# Designing a nanobody against a Brevundimonas head-tail adaptor protein

The target is the head-tail adaptor protein of an unclassified Brevundimonas.

Target sequence: MPGAGELRNRVRFDQRGEDDNGDPLGDWEPGKTVWTQVKWLRGSEAAVSQRLEGKQPVALVIRTSAAARLIGPGFRAVAISGRDVVAGTEFNITAVSPAKEAGFIDILAVAGQAAG

Starting nanobody, numbered sequentially along the chain: QVQLVESGGGLVQAGGSLRLSCAASGRTSSIRVTGWFRQAPGKEREIVGAIYLLSESTYYADSVRGRVTISRDYAQNTVYLQMNSLKPEDTAVYYCAAARRYRKDPFTSPSDYDYWGQGTQVTVSS

Folding the sequences together gives this model.
């Protein structure tokens, strides 16, 4: 059970293959859909600037696992359902860091219209 | 860039079970799909099943459905083929193969795969 019920959104983390030059190869592979805490980042000057550019910064908090620790460059996140997201919203991942609580990771991302 | 090594083959009695392993090394993060194929003498190489490594979704050929299971181990970069209720017609050289790209339709043709192992013999005696 997520702590205090905060992992209440379903988010899917997709990956795309890369050719020998590191360019995208093939379609987005749909990954596992996991319970995710979605923390919309507000009140910082950087967060306000991103919203003015039509981007919304977020932190996606998920339980760590061997699979979760692979998330990084080459991944995207897609909202599936939940109280804190609009289904279909895509998140461009910018960083991954250890979460405040042990057993979780923070995935820093920006919500916005993805090209593909 | 990717090397695949099968192991776990051998002689087994009909009705028995066997687990094959496909260990990957090299640029293993580039692998999206791992497939198992088999080839009996005088026959063409045929799909047994495949696993999409990110989602762990699986596909199984009709000839083996219900008797085999494909799984993966992230820590060892290994994919397994568990075979149960083995029959003499399962006798073949079994190969694992890996592909760098994803597509929605199952990767059932040998030409869909970029890397191949050397094969491991499975012999099922009556």
């Amino acid at each position: 059970m997520p702590g205090a019920g905060e992992l209440r959104n379903r988010v899917r983390f997709d990956q795309r293959g890369e050719d020998d030059n590191g360019d995208p190869l093939g379609d987005w592979e749909p990954g596992k859909t996991v319970w995710t805490q979605v923390k919309w980042l507000r009140g910082s000057e950087a967060a306000v600037s991103q919203r003015l550019e039509g981007k919304q910064p977020v932190a996606l908090v998920i339980r760590t696992s061997a699979a979760a620790r692979l998330i990084g460059p080459g991944f995207r996140a897609v909202a599936i359902s939940g109280r804190d997201v609009v289904a279909g919203t895509e998140f461009n991942i910018t960083a991954v860091s250890p979460a405040k609580e042990a057993g979780f990771i923070d995935i820093l991302a920006v919500a916005g219209q993805a090209a593909g | 860039q990717v090397q695949l090594v099968e192991s776990g083959g051998g002689l087994v009695q009909a009705g028995g079970s066997l687990r094959l392993s496909c260990a990957a090394s090299g640029r293993t993060s580039s692998i999206r799909v791992t497939g198992w194929f088999r080839q009996a003498p005088g026959k063409e190489r045929e799909i047994v099943g495949a696993i999409y490594l990110l989602s762990e979704s699986t596909y199984y050929a009709d000839s083996v459905r219900g008797r085999v299971t494909i799984s993966r181990d992230y820590a060892q970069n290994t994919v397994y083929l568990q075979m149960n209720s083995l029959k003499p017609e399962d006798t073949a050289v079994y190969y694992c193969a890996a592909a760098r790209r994803y597509r929605k339709d199952p990767f059932t043709s040998p030409s869909d795969y970029d890397y191949w192992g050397q094969g491991t013999q499975v012999t099922v005696s009556s």

The structures here are computed, so every effect on binding is a prediction rather than a measurement.

## CDR2 and CDR3 contacts

The first design makes the binder substitutions Leu54→Trp and Arg100→Asp. Leu54, in CDR2, rests against target Asp14, Gln15, Glu29, Gly31 and Phe75, while Arg100, in CDR3, forms a salt bridge with target Asp20. Computed binding goes up, and this design becomes the current lead. Trp54 hydrogen-bonds to the backbone of target Phe13 and reaches Ala67, Leu70 and Ile71, whereas Asp100 only grazes the target. The larger ring probably covers enough hydrophobic surface to outweigh the salt bridges lost at binder positions 100 and 56.

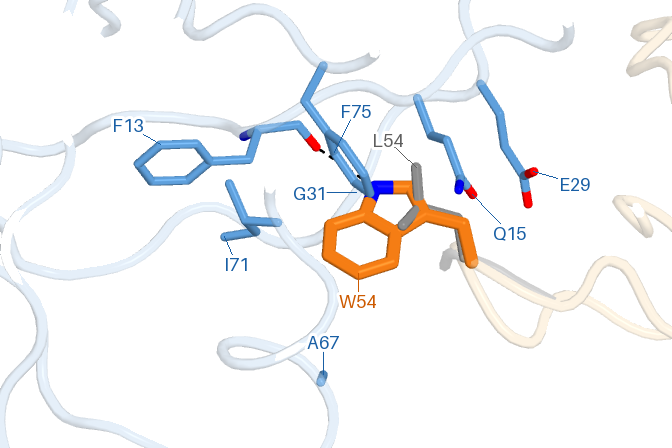
Leu54→Trp, with the old side chain gray, the new one orange and target residues, including Phe13, Ile71 and Phe75, blue. Only one of the repeated predictions is pictured each time, with dashes for its possible hydrogen bonds; some don't hold up in repeat predictions, and the text doesn't count them.

The next design adds Tyr52→Lys, Leu53→Thr and Tyr102→Phe. Tyr52 and Leu53 brush target Glu29, and Tyr102 lies along target Asp27 to Pro30. The combination is predicted to improve binding and is carried forward. In a shifted pose, Lys52 pairs with target Glu29, Thr53 skims Leu70, and Phe102 meets Gln15, Arg16 and Glu29. Binder Glu56 also regains its bridge to target Lys32. Better charge pairing may contribute, though no substitution is isolated.

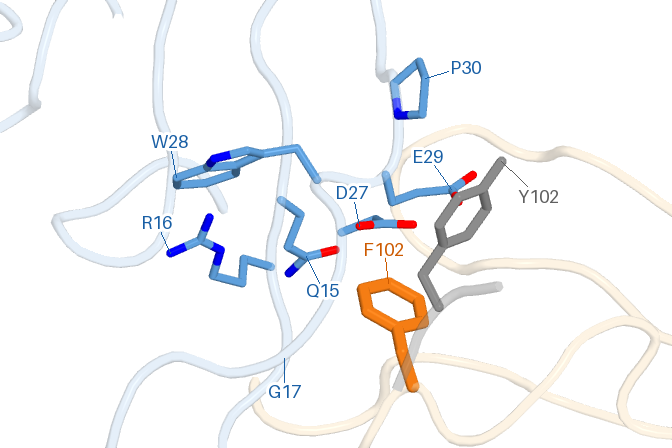
Tyr102→Phe, with target Gln15 to Gly17 and Asp27 to Pro30.

## Around target Gln15 and Glu29

Arg32→Ile, Arg101→Glu and Phe102→Ile are tried together. Binder Arg32 touches target Gln15, Arg101 pairs with target Asp20, and Phe102 covers target Gln15, Arg16 and Glu29. The modelled interface deteriorates, so the current lead stands. Ile32 contacts those same three target residues, Ile102 keeps only Glu29, and Glu101 lies against target Leu25 and Gly26. Reversing a charge near Asp20 and removing the ring are both plausible costs.

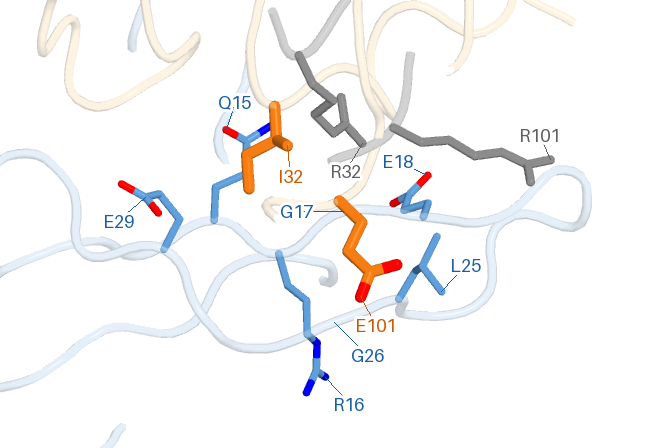
Arg32→Ile and Arg101→Glu, with target Gln15, Arg16, Leu25, Gly26 and Glu29.

Lys52→Asp and Phe102→Tyr alter the salt-bridge partner of target Glu29 and the ring that also touches it. Computed binding goes down sharply, and neither is kept. The pose shifts: Asp52 hydrogen-bonds to target Gln15, Tyr102 gains a backbone bond to target Glu18, and the bridges to target Glu29 and Lys32 disappear. An acid may be poorly tolerated beside Glu29, although the added hydroxyl could share the blame.

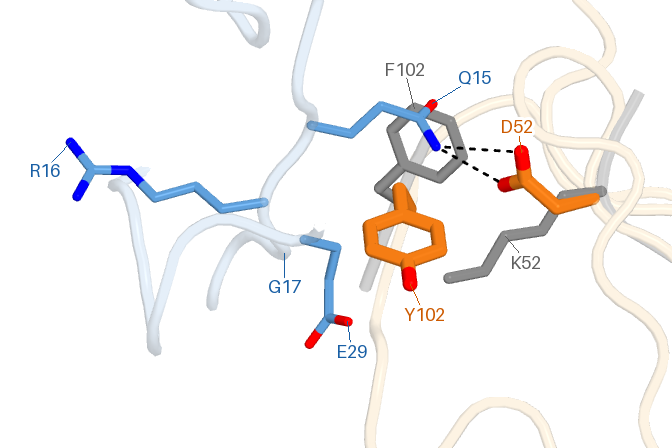
Phe102→Tyr and Lys52→Asp near target Gln15 and Glu29, with the old binder laid onto the new pose.

## The acidic stretch from Glu18 to Asp20

Asp100→Arg and Asp114→Ala replace two CDR3 acids that have no stable contact with the target. The modelled interface improves, making this the current lead. The restored Arg100 forms a salt bridge with target Asp20 and hydrogen bonds to the backbone of Glu18 and Asp19. Ala114 makes no lasting contact, but binder Arg27 and Arg32 now both pair with target Glu18. A more positive binder surface probably suits this run of acids.

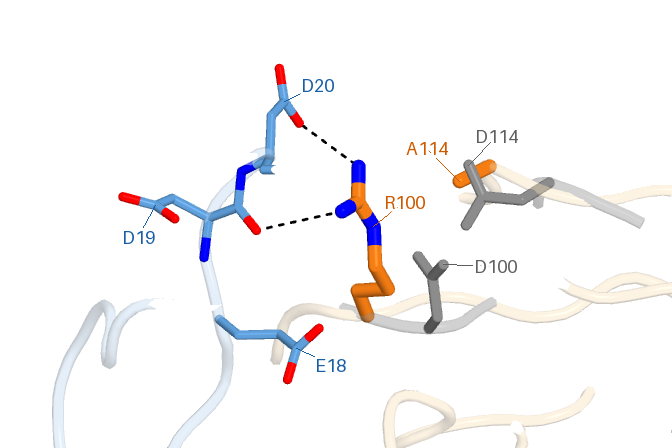
Asp100→Arg and Asp114→Ala, with target Glu18, Asp19 and Asp20.

## The periphery and target Lys32

Ser57→Thr, Arg103→Gln and Phe107→Gly also change residues without a regular target partner. Computed binding stays about level, and the current lead is retained. The replacements find no partners either, which likely explains the indifference.

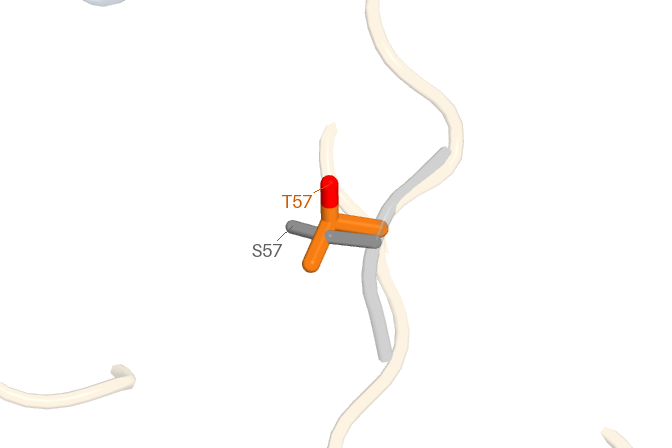
Ser57→Thr, with no target residue close enough to be drawn.

Glu56→Asp shortens the acid paired with target Lys32, while Arg103→Gln again changes a residue outside the contact surface. Predicted binding is essentially unchanged, and neither is adopted. Asp56 preserves the salt bridge, suggesting that charge matters more than length here.

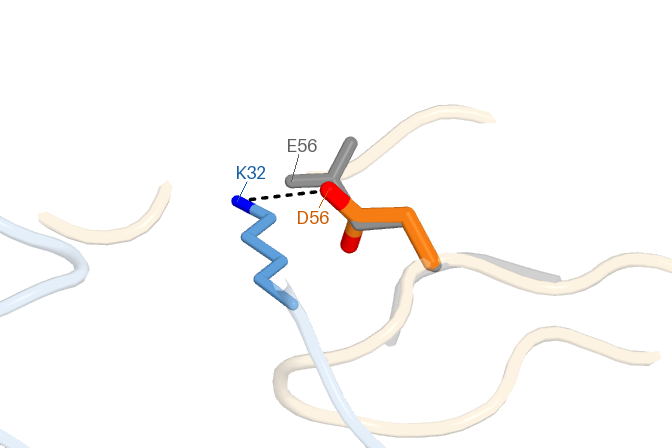
Glu56→Asp beside target Lys32.

## Along target Gln15 to Asp20

Arg32→Ser and Phe102→Val replace two side chains lying over target Gln15, Arg16 and Gly17; the arginine also bridges to Glu18. The pair is predicted to impair binding and is set aside. Ser32 and Val102 hardly reach the target, and binder Arg27 and Arg100 lose bonds to target Glu18. The smaller residues seem unable to cover this strand.

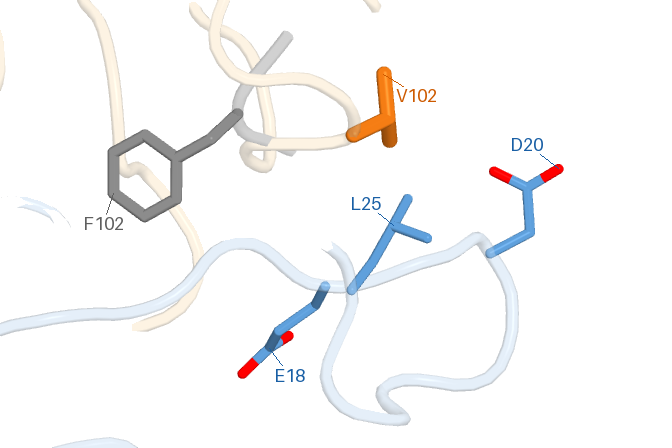
Phe102→Val with target Glu18, Asp20 and Leu25, the old binder laid onto the new pose.

The following design combines Thr53→Arg and Arg100→Leu. Thr53 only brushes target Leu70, whereas Arg100 engages target Glu18 through Asp20. Computed binding goes down, leaving the current lead in place. Arg53 settles against Leu70, but Leu100 retains only the backbone bond to Glu18. The likely cost is that leucine offers neither a charge nor side-chain hydrogen bonds.

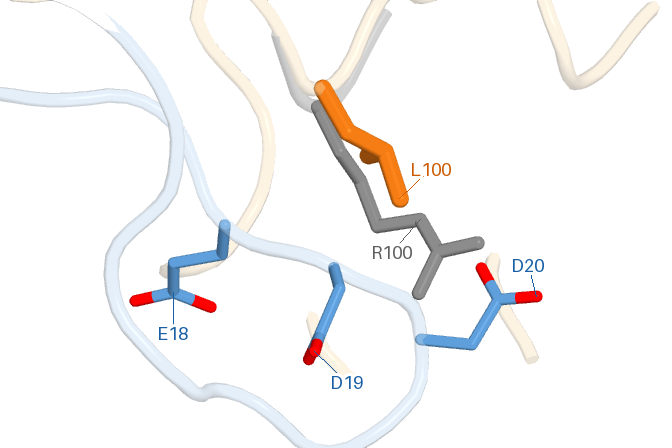
Arg100→Leu beside target Glu18, Asp19 and Asp20.

## The hydrophobic patch and its charged neighbours

Trp54→Phe, Glu56→Lys and Arg101→Pro change the residues contacting the target's Phe13 patch, Lys32 and Asp20, respectively. The modelled interface deteriorates severely, and the design is dropped. The binder cannot be placed reliably, so contacts cannot explain the result. A smaller ring, charge repulsion and a constrained loop are all possible causes.

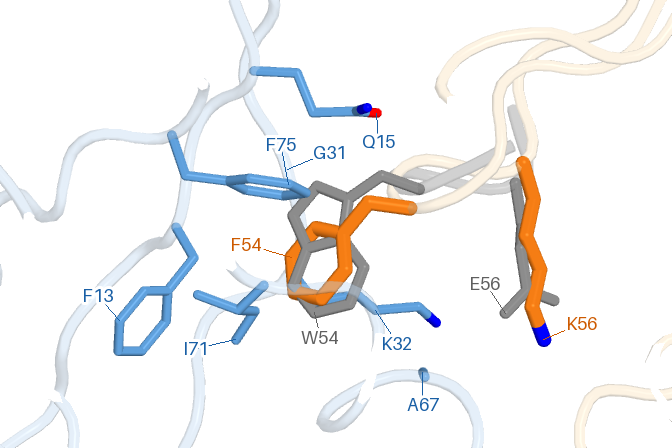
Trp54→Phe and Glu56→Lys, with target Phe13, Lys32, Ile71 and Phe75.

Ser30→Asn, Lys52→Asn and Phe102→Tyr come next. Ser30 grazes target Glu18, Lys52 bridges to target Glu29, and Phe102 spans target Gln15 to Gly17 and Glu29. Computed binding falls far below that of the current lead, which stays. Asn30 has no stable contact, Asn52 offers Glu29 only a hydrogen bond, and Tyr102 touches Glu29 alone. Both CDR1 bridges to target Glu18 also vanish. Once again, losing Lys52 cannot be separated from gaining Tyr102.

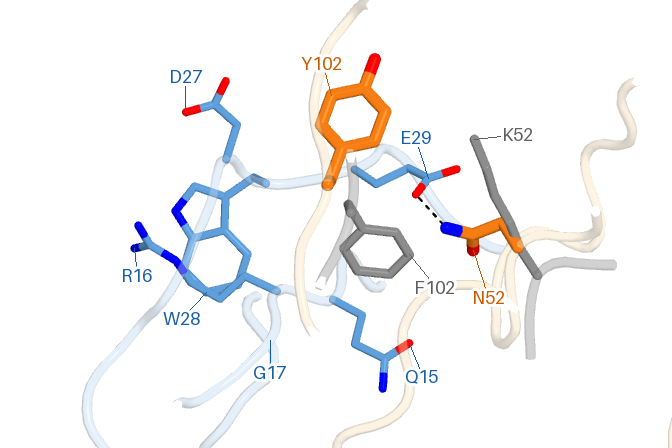
Phe102→Tyr and Lys52→Asn, with target Gln15 to Gly17 and Asp27 to Glu29.

Ser30→Lys, Lys52→Arg and Glu56→Val alter the light contact with target Glu18 and the bridges to target Glu29 and Lys32. They are predicted to impair binding greatly and are discarded. Lys30 finds no partner, Arg52 keeps its bridge, and Val56 scarcely reaches Lys32. Losing the acid at position 56 is a plausible cause, although binder Arg27 also loses its bridge.

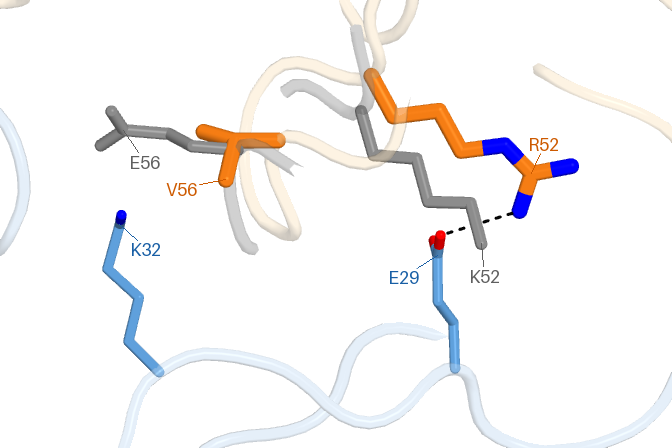
Lys52→Arg and Glu56→Val beside target Glu29 and Lys32.

Arg27→Ser and Glu56→Lys replace salt-bridge partners of target Glu18 and Lys32. Computed binding goes down steeply, and the current lead is unchanged. Ser27 loses contact, binder Arg32 and Arg100 lose bonds to Glu18, and Lys56 puts a positive charge close to target Lys32. Repulsion there probably adds to the cost of the missing bridges.

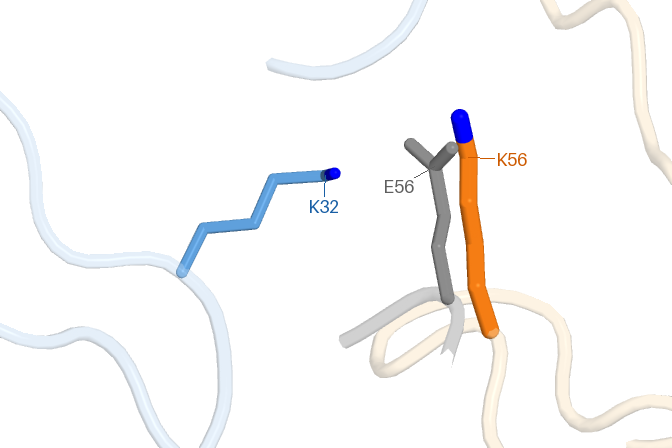
Glu56→Lys beside target Lys32.

Another design carries Arg27→Lys, Trp54→Tyr and Phe102→Leu. Arg27 pairs with target Glu18, Trp54 bonds to the backbone of target Phe13, and Phe102 covers target Gln15 to Gly17. The modelled interface deteriorates, so none is retained. Lys27 makes no stable contact, Leu102 loses Gly17, and Tyr54 covers the hydrophobic patch without the Phe13 hydrogen bond. Each loss may contribute.

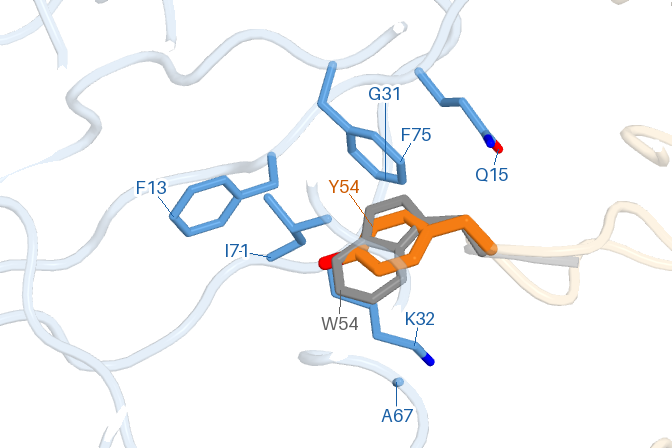
Trp54→Tyr among target Phe13, Ala67, Ile71 and Phe75.

Arg27→Glu reverses a charge paired with target Glu18, and Thr53→Ile changes a residue skimming target Leu70. Computed binding holds roughly steady, and the current lead is kept. Glu27 has no regular partner, Ile53 still only brushes Leu70, and binder Arg100 loses its bridge to target Asp20. The contacts do not explain this tolerance. Arg27 appears dispensable, which points to Glu56→Lys as the main cost in the design containing Ser27.

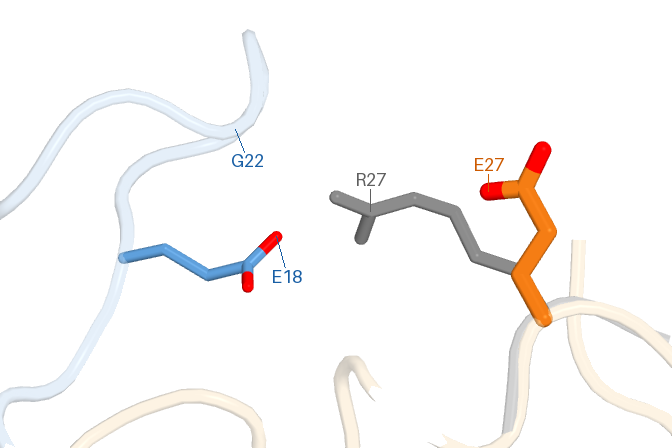
Arg27→Glu, with target Glu18 and Gly22.

Trp54→Leu is paired with Pro106→Ile. Trp54 contacts target Phe13, Gly31, Lys32, Ala67, Ile71 and Phe75, while Pro106 has no stable contact. This design is predicted to impair binding severely and is not adopted. Leu54 retains only Phe75, and Ile106 remains unengaged. Loss of the indole ring is the likeliest cause, though replacing proline could also affect CDR3.

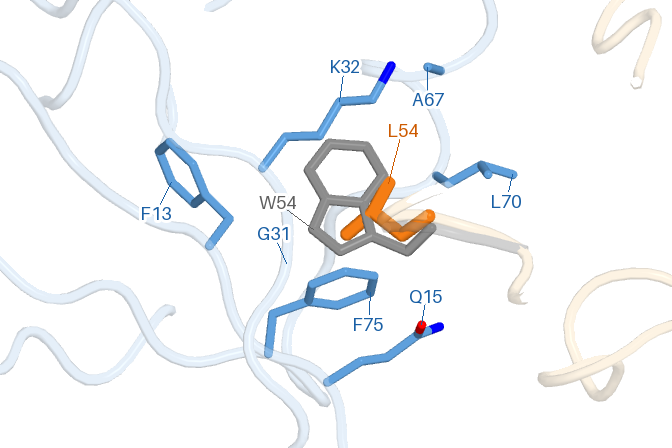
Trp54→Leu among target Phe13, Ala67, Leu70 and Phe75.

## The whole interface

The best design carries Tyr52→Lys, Leu53→Thr, Leu54→Trp, Tyr102→Phe and Asp114→Ala, with position 100 back to arginine. Its interface is modelled with confidence, and its predicted binding is far better than that of the starting nanobody.

Final sequence: QVQLVESGGGLVQAGGSLRLSCAASGRTSSIRVTGWFRQAPGKEREIVGAIKTWSESTYYADSVRGRVTISRDYAQNTVYLQMNSLKPEDTAVYYCAAARRFRKDPFTSPSDYAYWGQGTQVTVSS

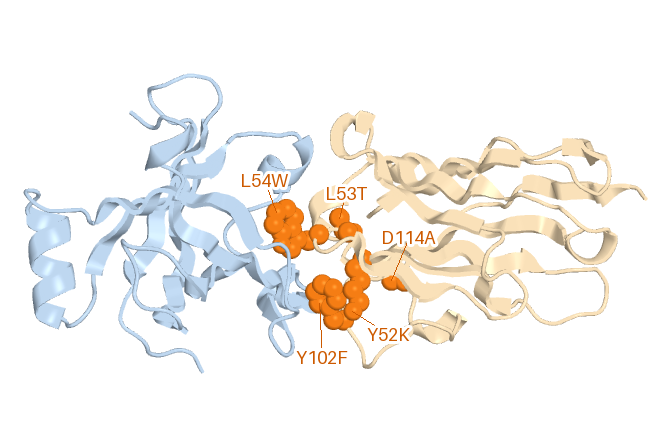
The final complex, with the target pale blue, the binder pale orange and side chains that differ from the start as orange spheres.

The predictions favor tryptophan at binder position 54, where it covers the target's hydrophobic patch and hydrogen-bonds to the Phe13 backbone. On either side, they favor lysine at 52 for target Glu29 and an acid, Glu or Asp, at 56 for target Lys32. Binder Phe102 and Arg32 cover the target's Gln15 strand, and arginines at 32, 100 and 101 complement target Glu18 and Asp20. Framework Tyr74, never varied, rests against the target helix around Ala67.

Binder positions 27, 53, 57, 103 and 107 appear to tolerate some change. Because substitutions come in groups, individual effects remain inferences, but the predictions argue against a smaller residue at 54, a neutral or positive one at 56, an acid or amide at 52 combined with Tyr102, aliphatic residues at 102, and stripping the arginines from 32, 100 and 101.